User: A tryptophan in a loop near the start of the chain marks this site on fumarate hydratase from a Candidatus Bathyarchaeota archaeon.

Target: MGACKHILWLTKEYRLKTPLKKDEIIRLNVGDVLYVSGEVFTSRDRTQSLILKSRDKLPISLQGLIEFHAGPIVRSKNSGWEVVSIGPTTSFRMENSEYDFIREMRVAGVIGKGGMGSKTRNACKEFKAFYGILPGGAAAFLSKKIERILGVYWLEELGVPEAMWHLKVQDLGPIIVAIDSLGNDIYDSLRERVSGNLSRLLQEV

Starting 76-residue minibinder: MSAKEEIVKMMIEAIKKGDKESLYILIEVLPIDDEDKEALKELAKEGKYKEFFEKLEEAAGDKEGFIKNVLKKYLQ

This is the structural model for those sequences.
Amino acid sequence: MGACKHILWLTKEYRLKTPLKKDEIIRLNVGDVLYVSGEVFTSRDRTQSLILKSRDKLPISLQGLIEFHAGPIVRSKNSGWEVVSIGPTTSFRMENSEYDFIREMRVAGVIGKGGMGSKTRNACKEFKAFYGILPGGAAAFLSKKIERILGVYWLEELGVPEAMWHLKVQDLGPIIVAIDSLGNDIYDSLRERVSGNLSRLLQEV
Amino acid sequence: MSAKEEIVKMMIEAIKKGDKESLYILIEVLPIDDEDKEALKELAKEGKYKEFFEKLEEAAGDKEGFIKNVLKKYLQ
Repeated sequence: MGACKHILWLTKEYRLKTPLKKDEIIRLNVGDVLYVSGEVFTSRDRTQSLILKSRDKLPISLQGLIEFHAGPIVRSKNSGWEVVSIGPTTSFRMENSEYDFIREMRVAGVIGKGGMGSKTRNACKEFKAFYGILPGGAAAFLSKKIERILGVYWLEELGVPEAMWHLKVQDLGPIIVAIDSLGNDIYDSLRERVSGNLSRLLQEV
Repeated sequence: MSAKEEIVKMMIEAIKKGDKESLYILIEVLPIDDEDKEALKELAKEGKYKEFFEKLEEAAGDKEGFIKNVLKKYLQ
């Protein structure tokens, strides 16, 4: 992991368009920075459960798209909706169903907040997907990356935060790859560093 | 807006919110030496954020004041 300290102060950066192909996904490594353009959809735990149960009525193909663990704040406009604010929700709430979701819907990736568990790592490895995080400060900047709302599904049944919002985005990010398609996990690096430092980090949470 | 600027903006927002987990992740992904990453984490733990950004500037080799300019832009 070389450092470009003098001229190029950069992380590795990828700019990709959905639907993502497997050869694009497998190049991503933990710690890479990703910007995504194209189609993204929101999903929280009630959304995800409904999608899995009602997959034969799914209004769009999710293959190669990005699942965004988020509930947006929106407002009405003449011909639809506008995103006022959008930021990630805690992804670990979806840990128990994420493996099945990735397997069944064939999303290219999942973005959210915080770490995920072994089921999600196994899904990323087995199905060649990634998990990315948008750090907690990202919400302030993300609404500008939403180009438009393509649709909303189950709004009446689930309400605004839990509805599935289908979004067109431009350079959504910076997304930090937290789990890559080999199943490596950025939180494993943090947990397994020098034991004294790791103990202090865990106590601060 | 560049990825560098957006990463520094996210650090500023994480500091404002007291979100140390996000700040440590942002430090961890920097292309700098592990010793510098640990120094930044200790400064953040101690709340010494002026020294944090000075150390970040040094560790990243920012000789053109990029980090200072982002701070001026987003701390007002």

How does the binder sit?

Model: All structures and outcomes here are computed, not measured. Binder helix 1 reaches the target's Trp9, Tyr35 and Pro174, helix 2 covers a hydrophobic patch around target Ile176 and Leu190, and helix 3 faces target Arg193. Each design is compared with the reference, the best so far.

User: Are K4I, D19N and K41Q together likely to hurt binding? Binder Lys4 rests on target Trp9, Asp19 grazes target Gly136, and Lys41 sits near target Arg193, a like charge.

Model: Yes, they likely hurt it badly. No reliable pose emerges, so no single swap can be blamed. The start remains the reference.

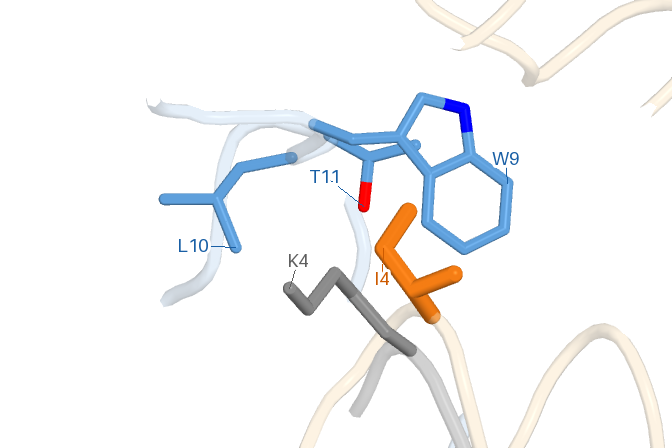
K4I, laid onto the starting pose, by target Trp9, Leu10 and Thr11, with the old side chain gray, the new orange and target residues blue. Dashes in these pictures mark polar contacts in a single prediction; the discussion ignores those that don't recur across predictions.

User: If I introduce K17L and E42F, does binding go down? Binder Lys17 brushes target Gly136 and Gly137, while Glu42 has no lasting contact.

Model: Yes, predicted binding drops. Neither hydrophobic replacement finds real packing. The binder shifts, and its Lys4 and Leu30 leave target Trp9 while its Ile7 leaves target Pro174, which may explain the loss.

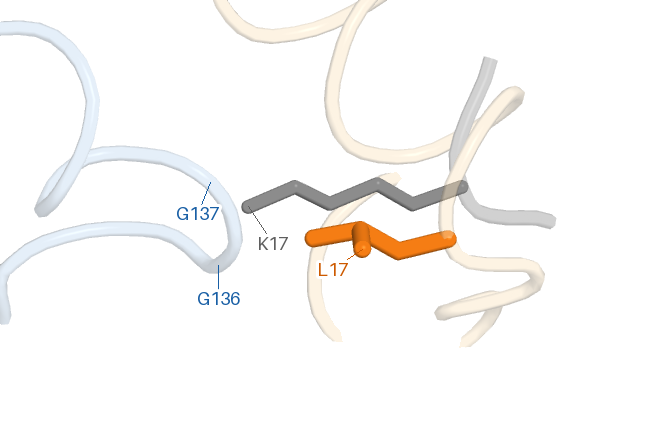
K17L beside target Gly136 and Gly137.

User: State whether K17Q with A59D is favourable. Binder Lys17 skims those same glycines, and Ala59 skims target Lys5.

Model: Neither favourable nor unfavourable; it looks neutral in the prediction, so the reference stays. Gln17 keeps the faint contacts and Asp59 makes no stable one. Both positions seem peripheral.

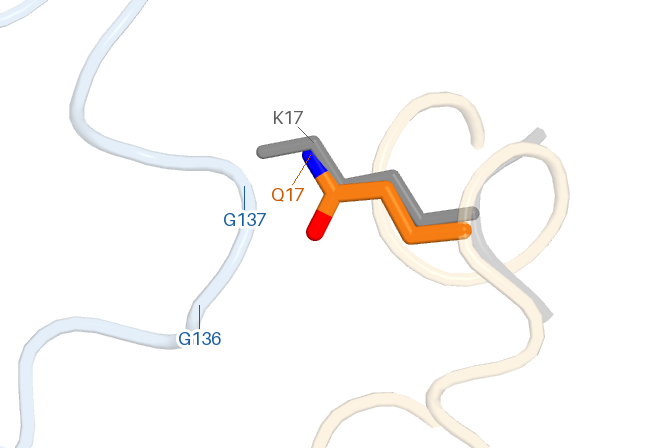
K17Q beside target Gly136 and Gly137.

User: Where does I25F with G61A stand? Binder Ile25 nestles among target Ile133, Ile176, Ile186, Tyr187 and Leu190; Gly61 just reaches target Lys5.

Model: Far behind the reference in predicted binding, with no dependable pose. A rigid ring may overfill that hydrophobic pocket, though G61A could also contribute.

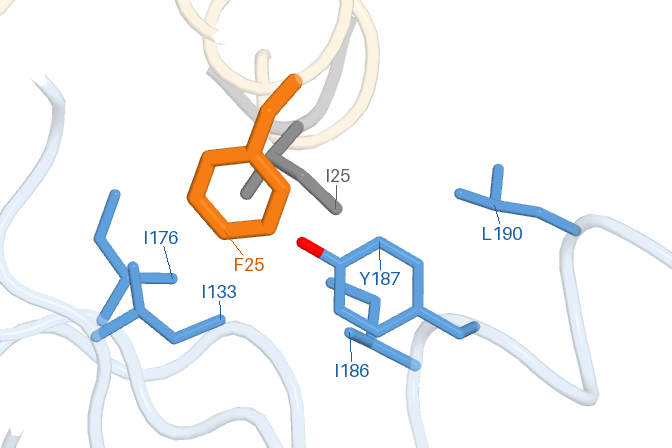
I25F among target Ile133, Ile176, Ile186, Tyr187 and Leu190.

User: What is the expected outcome of E28D with A59V? Binder Glu28 lies against target Leu190 and forms a salt bridge with target Arg193; Ala59 grazes target Lys5.

Model: Probably diminished binding, and the pose is uncertain. Aspartate keeps the charge but is one carbon shorter, perhaps too short to pack here. The valine's effect cannot be separated out.

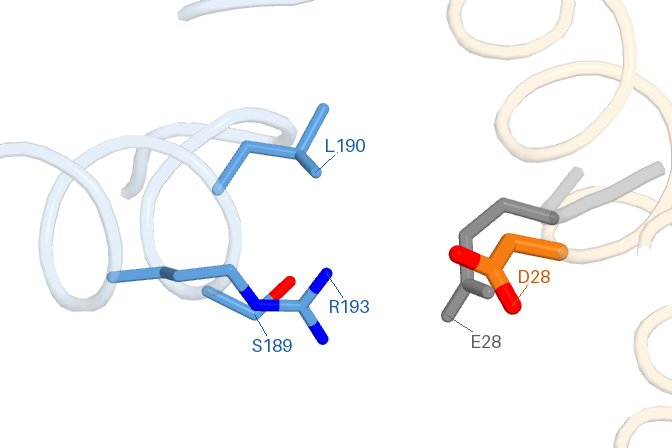
E28D near target Ser189, Leu190 and Arg193.

User: Suppose E28L, E38N and A60V go in. What happens? Binder Glu28 and Glu38 both pair with target Arg193, and Ala60 touches target Trp9.

Model: Probably little change in binding, so none is kept. Both salt bridges vanish, but Leu28 meets target Ile186 and Leu190, and Val60 stays on the tryptophan. Hydrophobic contact may offset the lost charge pairs.

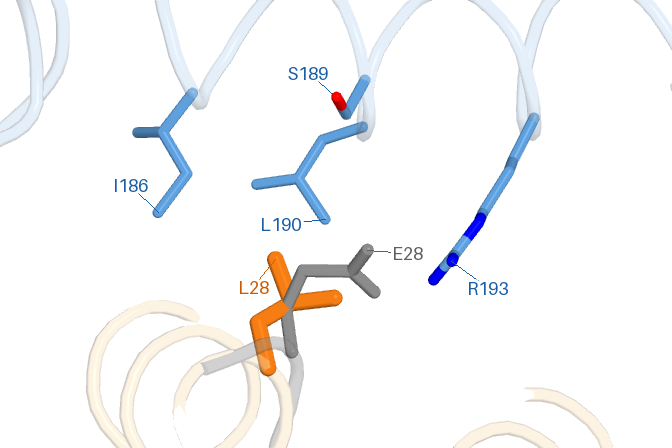
E28L near target Ile186, Ser189, Leu190 and Arg193.

User: Would E28I, E38Y and G61Y hurt? They replace the same two glutamates and the binder glycine near target Lys5.

Model: Yes, they likely hurt binding, and the binder has no convincing placement. Isoleucine branches near the backbone and may fit less well than leucine, but either bulky tyrosine could be responsible.

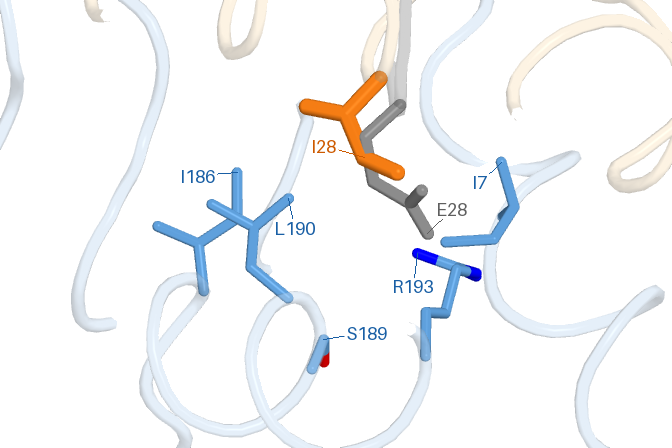
E28I near target Ile186, Ser189, Leu190 and Arg193.

User: Does binding go down with K41I alone? Binder Lys41 holds its positive charge near target Arg193.

Model: No, predicted binding goes up, making this the reference. Ile41 leans on the arginine, whose side chain has a hydrocarbon stem. The swap probably trades repulsion for packing.

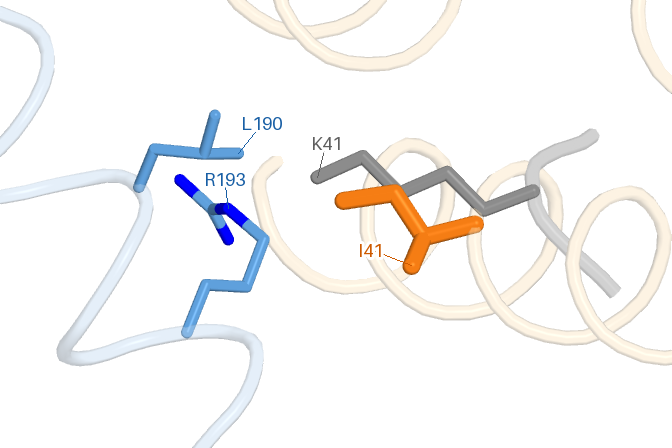
K41I beside target Leu190 and Arg193.

User: Is I25M with I41Q and E42Q favourable? Binder Ile25 fills the hydrophobic pocket, Ile41 rests on target Arg193, and Glu42 has no regular partner.

Model: Unfavourable, by prediction. Met25 loses target Ile176 and Leu190, and Gln41 only brushes the arginine. Binder Glu28 gains a hydrogen bond to target Ser189, but Glu21 loses one to target Tyr187. Looser packing is a plausible cause.

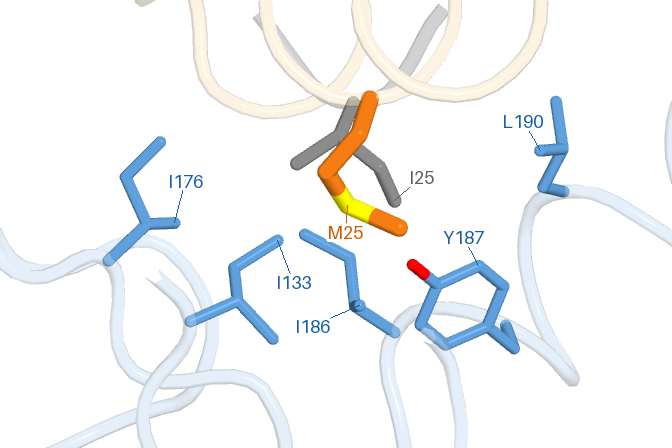
I25M among target Ile133, Ile176, Ile186, Tyr187 and Leu190.

User: Where does E28L with I41K stand? Binder Glu28 now touches target Ile186 and bridges to target Arg193, where Ile41 also packs.

Model: Behind the reference in modelled binding. Leu28 contacts target Ile186 and Leu190, but the bridge is gone and Lys41 restores the like charge. Undoing the earlier gain may account for much of this.

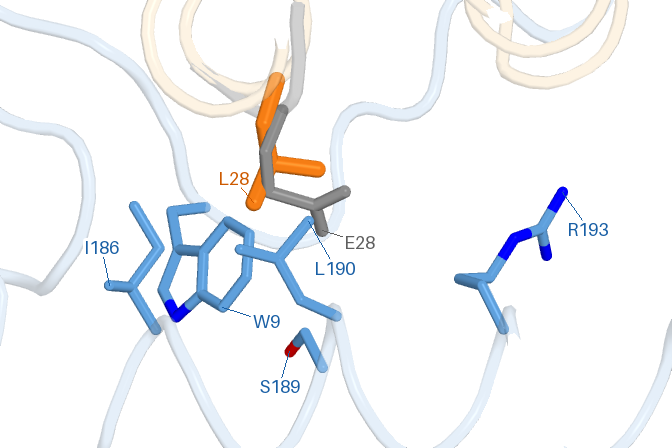
E28L near target Ile186, Ser189, Leu190 and Arg193.

User: What is expected of V29F? Binder Val29 sits against target Gly31 and Ile176.

Model: Probably greatly diminished binding, without a credible pose. Touching a glycine puts this position close to the target backbone, so there is likely no room for a ring.

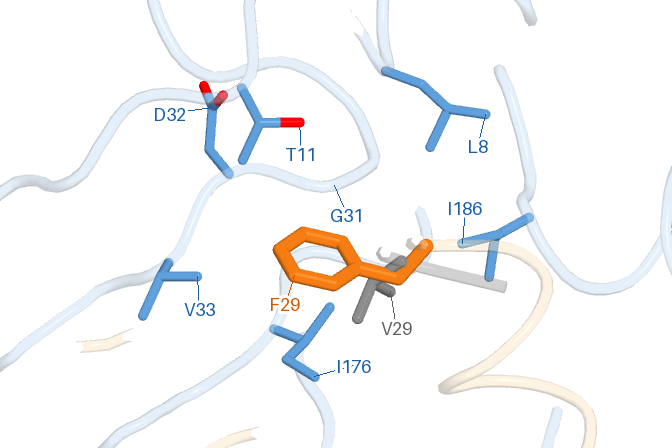
V29F near target Gly31, Val33, Ile176 and Ile186.

User: Suppose I introduce Y24L, V29S and D34E. Binder Tyr24 lies on target Leu190, Val29 meets target Gly31 and Ile176, and Asp34 pairs with target Arg193.

Model: Binding would likely improve greatly, and all three enter the reference. Leu24 keeps target Leu190, Ser29 keeps target Ile176, and Glu34 adds a backbone hydrogen bond to its salt bridge. Binder Glu21 and Lys45 reach target Leu202 and Leu201 respectively, although binder Glu38 loses its bridge and Ile25 leaves target Leu190. Smaller side chains may let helix 2 settle better, but no swap is isolated.

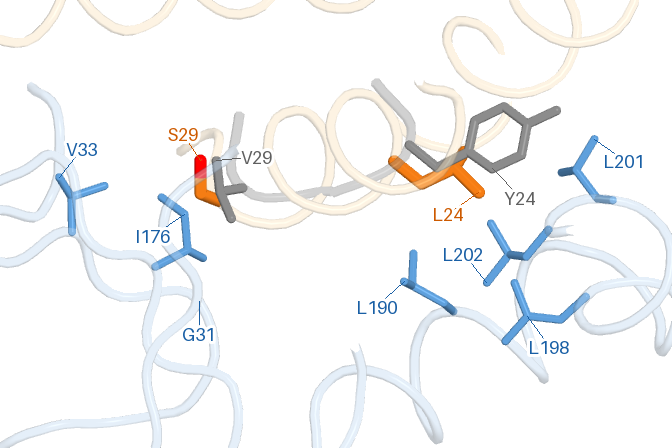
V29S and Y24L near target Gly31, Ile176, Leu190, Leu201 and Leu202.

User: Are K9R, E21P and L24K likely to hurt? Binder Lys9 touches target Phe141, Glu21 hydrogen-bonds to target Tyr187, and Leu24 covers target Leu190.

Model: Yes, they likely hurt binding severely, leaving no trustworthy pose. Proline cannot make that hydrogen bond and may distort the helix, while lysine brings charge to a hydrophobic surface.

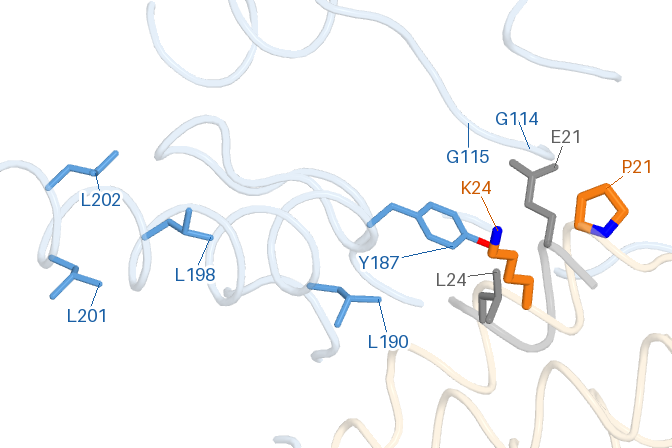
E21P and L24K near target Tyr187, Leu190, Leu198, Leu201 and Leu202.

User: Does binding go down with E6D and S29A? Binder Glu6 hydrogen-bonds to target Tyr35, touches target Pro174 and pairs with target Lys145; Ser29 contacts target Ile176.

Model: No, computed binding rises, and both are carried forward. Asp6 keeps the tyrosine and proline contacts without the salt bridge. Ala29 meets target Gly31, and binder Leu26 picks up target Ile176. A small, helix-friendly alanine may suit this tight spot, though either swap could be responsible.

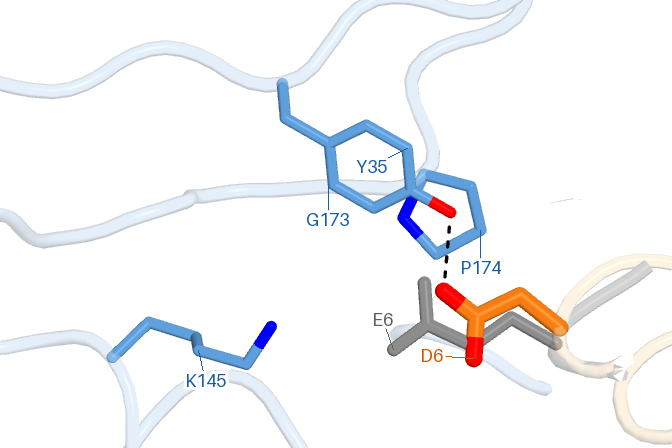
E6D near target Tyr35, Lys145 and Pro174.

User: Is L24K alone favourable? Binder Leu24 packs against target Leu190.

Model: Unfavourable for predicted binding. Lys24 hardly reaches that leucine, and binder Ile41 slips off target Arg193. This position appears to prefer a hydrophobic side chain.

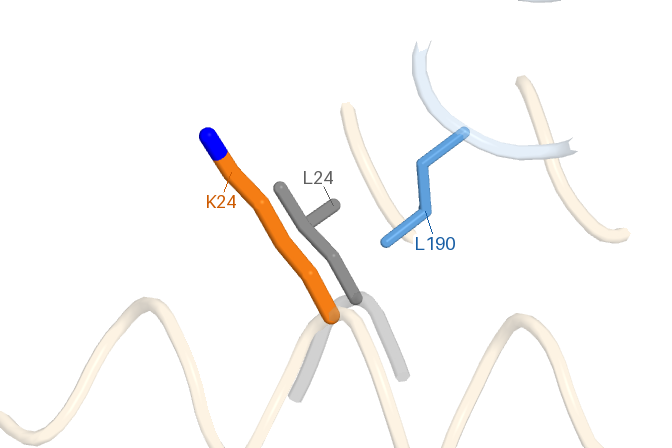
L24K beside target Leu190.

User: Where does S22D with P31N and E38D stand? Binder Ser22 touches target Pro135 and hydrogen-bonds to the backbone of target Gly136. Binder Pro31 rests on target Trp9 and Thr11, and Glu38 on target Arg193.

Model: Ahead of the reference in predicted binding, so all three stay. Asp22 keeps serine's contacts, and Asp38 regains a salt bridge to the arginine. Asn31 lies along target residues 8 to 11, hydrogen-bonding to the Leu8 backbone and pairing backbone to backbone with Trp9. Unlike proline, asparagine can donate hydrogen bonds, which may help, though the credit cannot be divided.

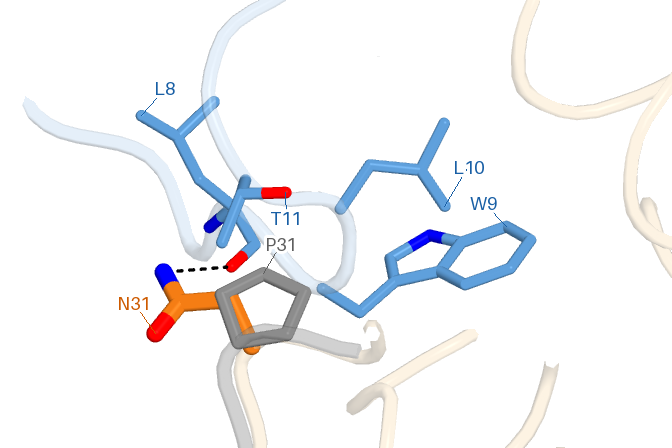
P31N along target Leu8, Trp9, Leu10 and Thr11.

User: Which design is best overall?

Model: That one, with a confidently modelled interface and predicted binding far better than the start.

Final binder: MSAKEDIVKMMIEAIKKGDKEDLLILIEALNIDEEDKDALIELAKEGKYKEFFEKLEEAAGDKEGFIKNVLKKYLQ

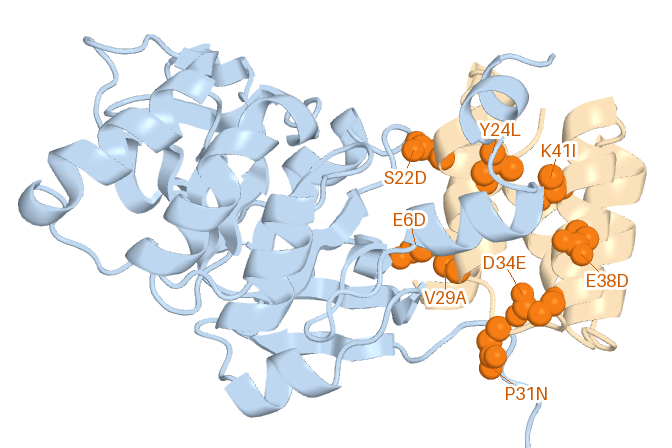
The final complex, with the target pale blue, the binder pale orange and side chains that differ from the start as orange spheres.

User: What does this target want from a binder?

Model: The predictions favour a snug helix 2, with isoleucine at binder position 25 in the pocket by target Ile133 and Ile176, leucine at 24 on target Leu190, and something small at 29.

Around target Arg193, they favour acidic side chains at binder positions 28, 34 and 38, with isoleucine at 41. The best design also surrounds target Trp9 with binder Lys4, Val8, Leu30 and Phe66, and makes hydrogen bonds through Asp6, Glu21, Asp22 and Asn31. Several of these choices appear only in combination.

The clearest things the predictions disfavour are a bulky ring at 29 and lysine at 24 or 41. With less certainty, they also argue against phenylalanine or methionine at 25, aspartate or isoleucine at 28, and proline at 21.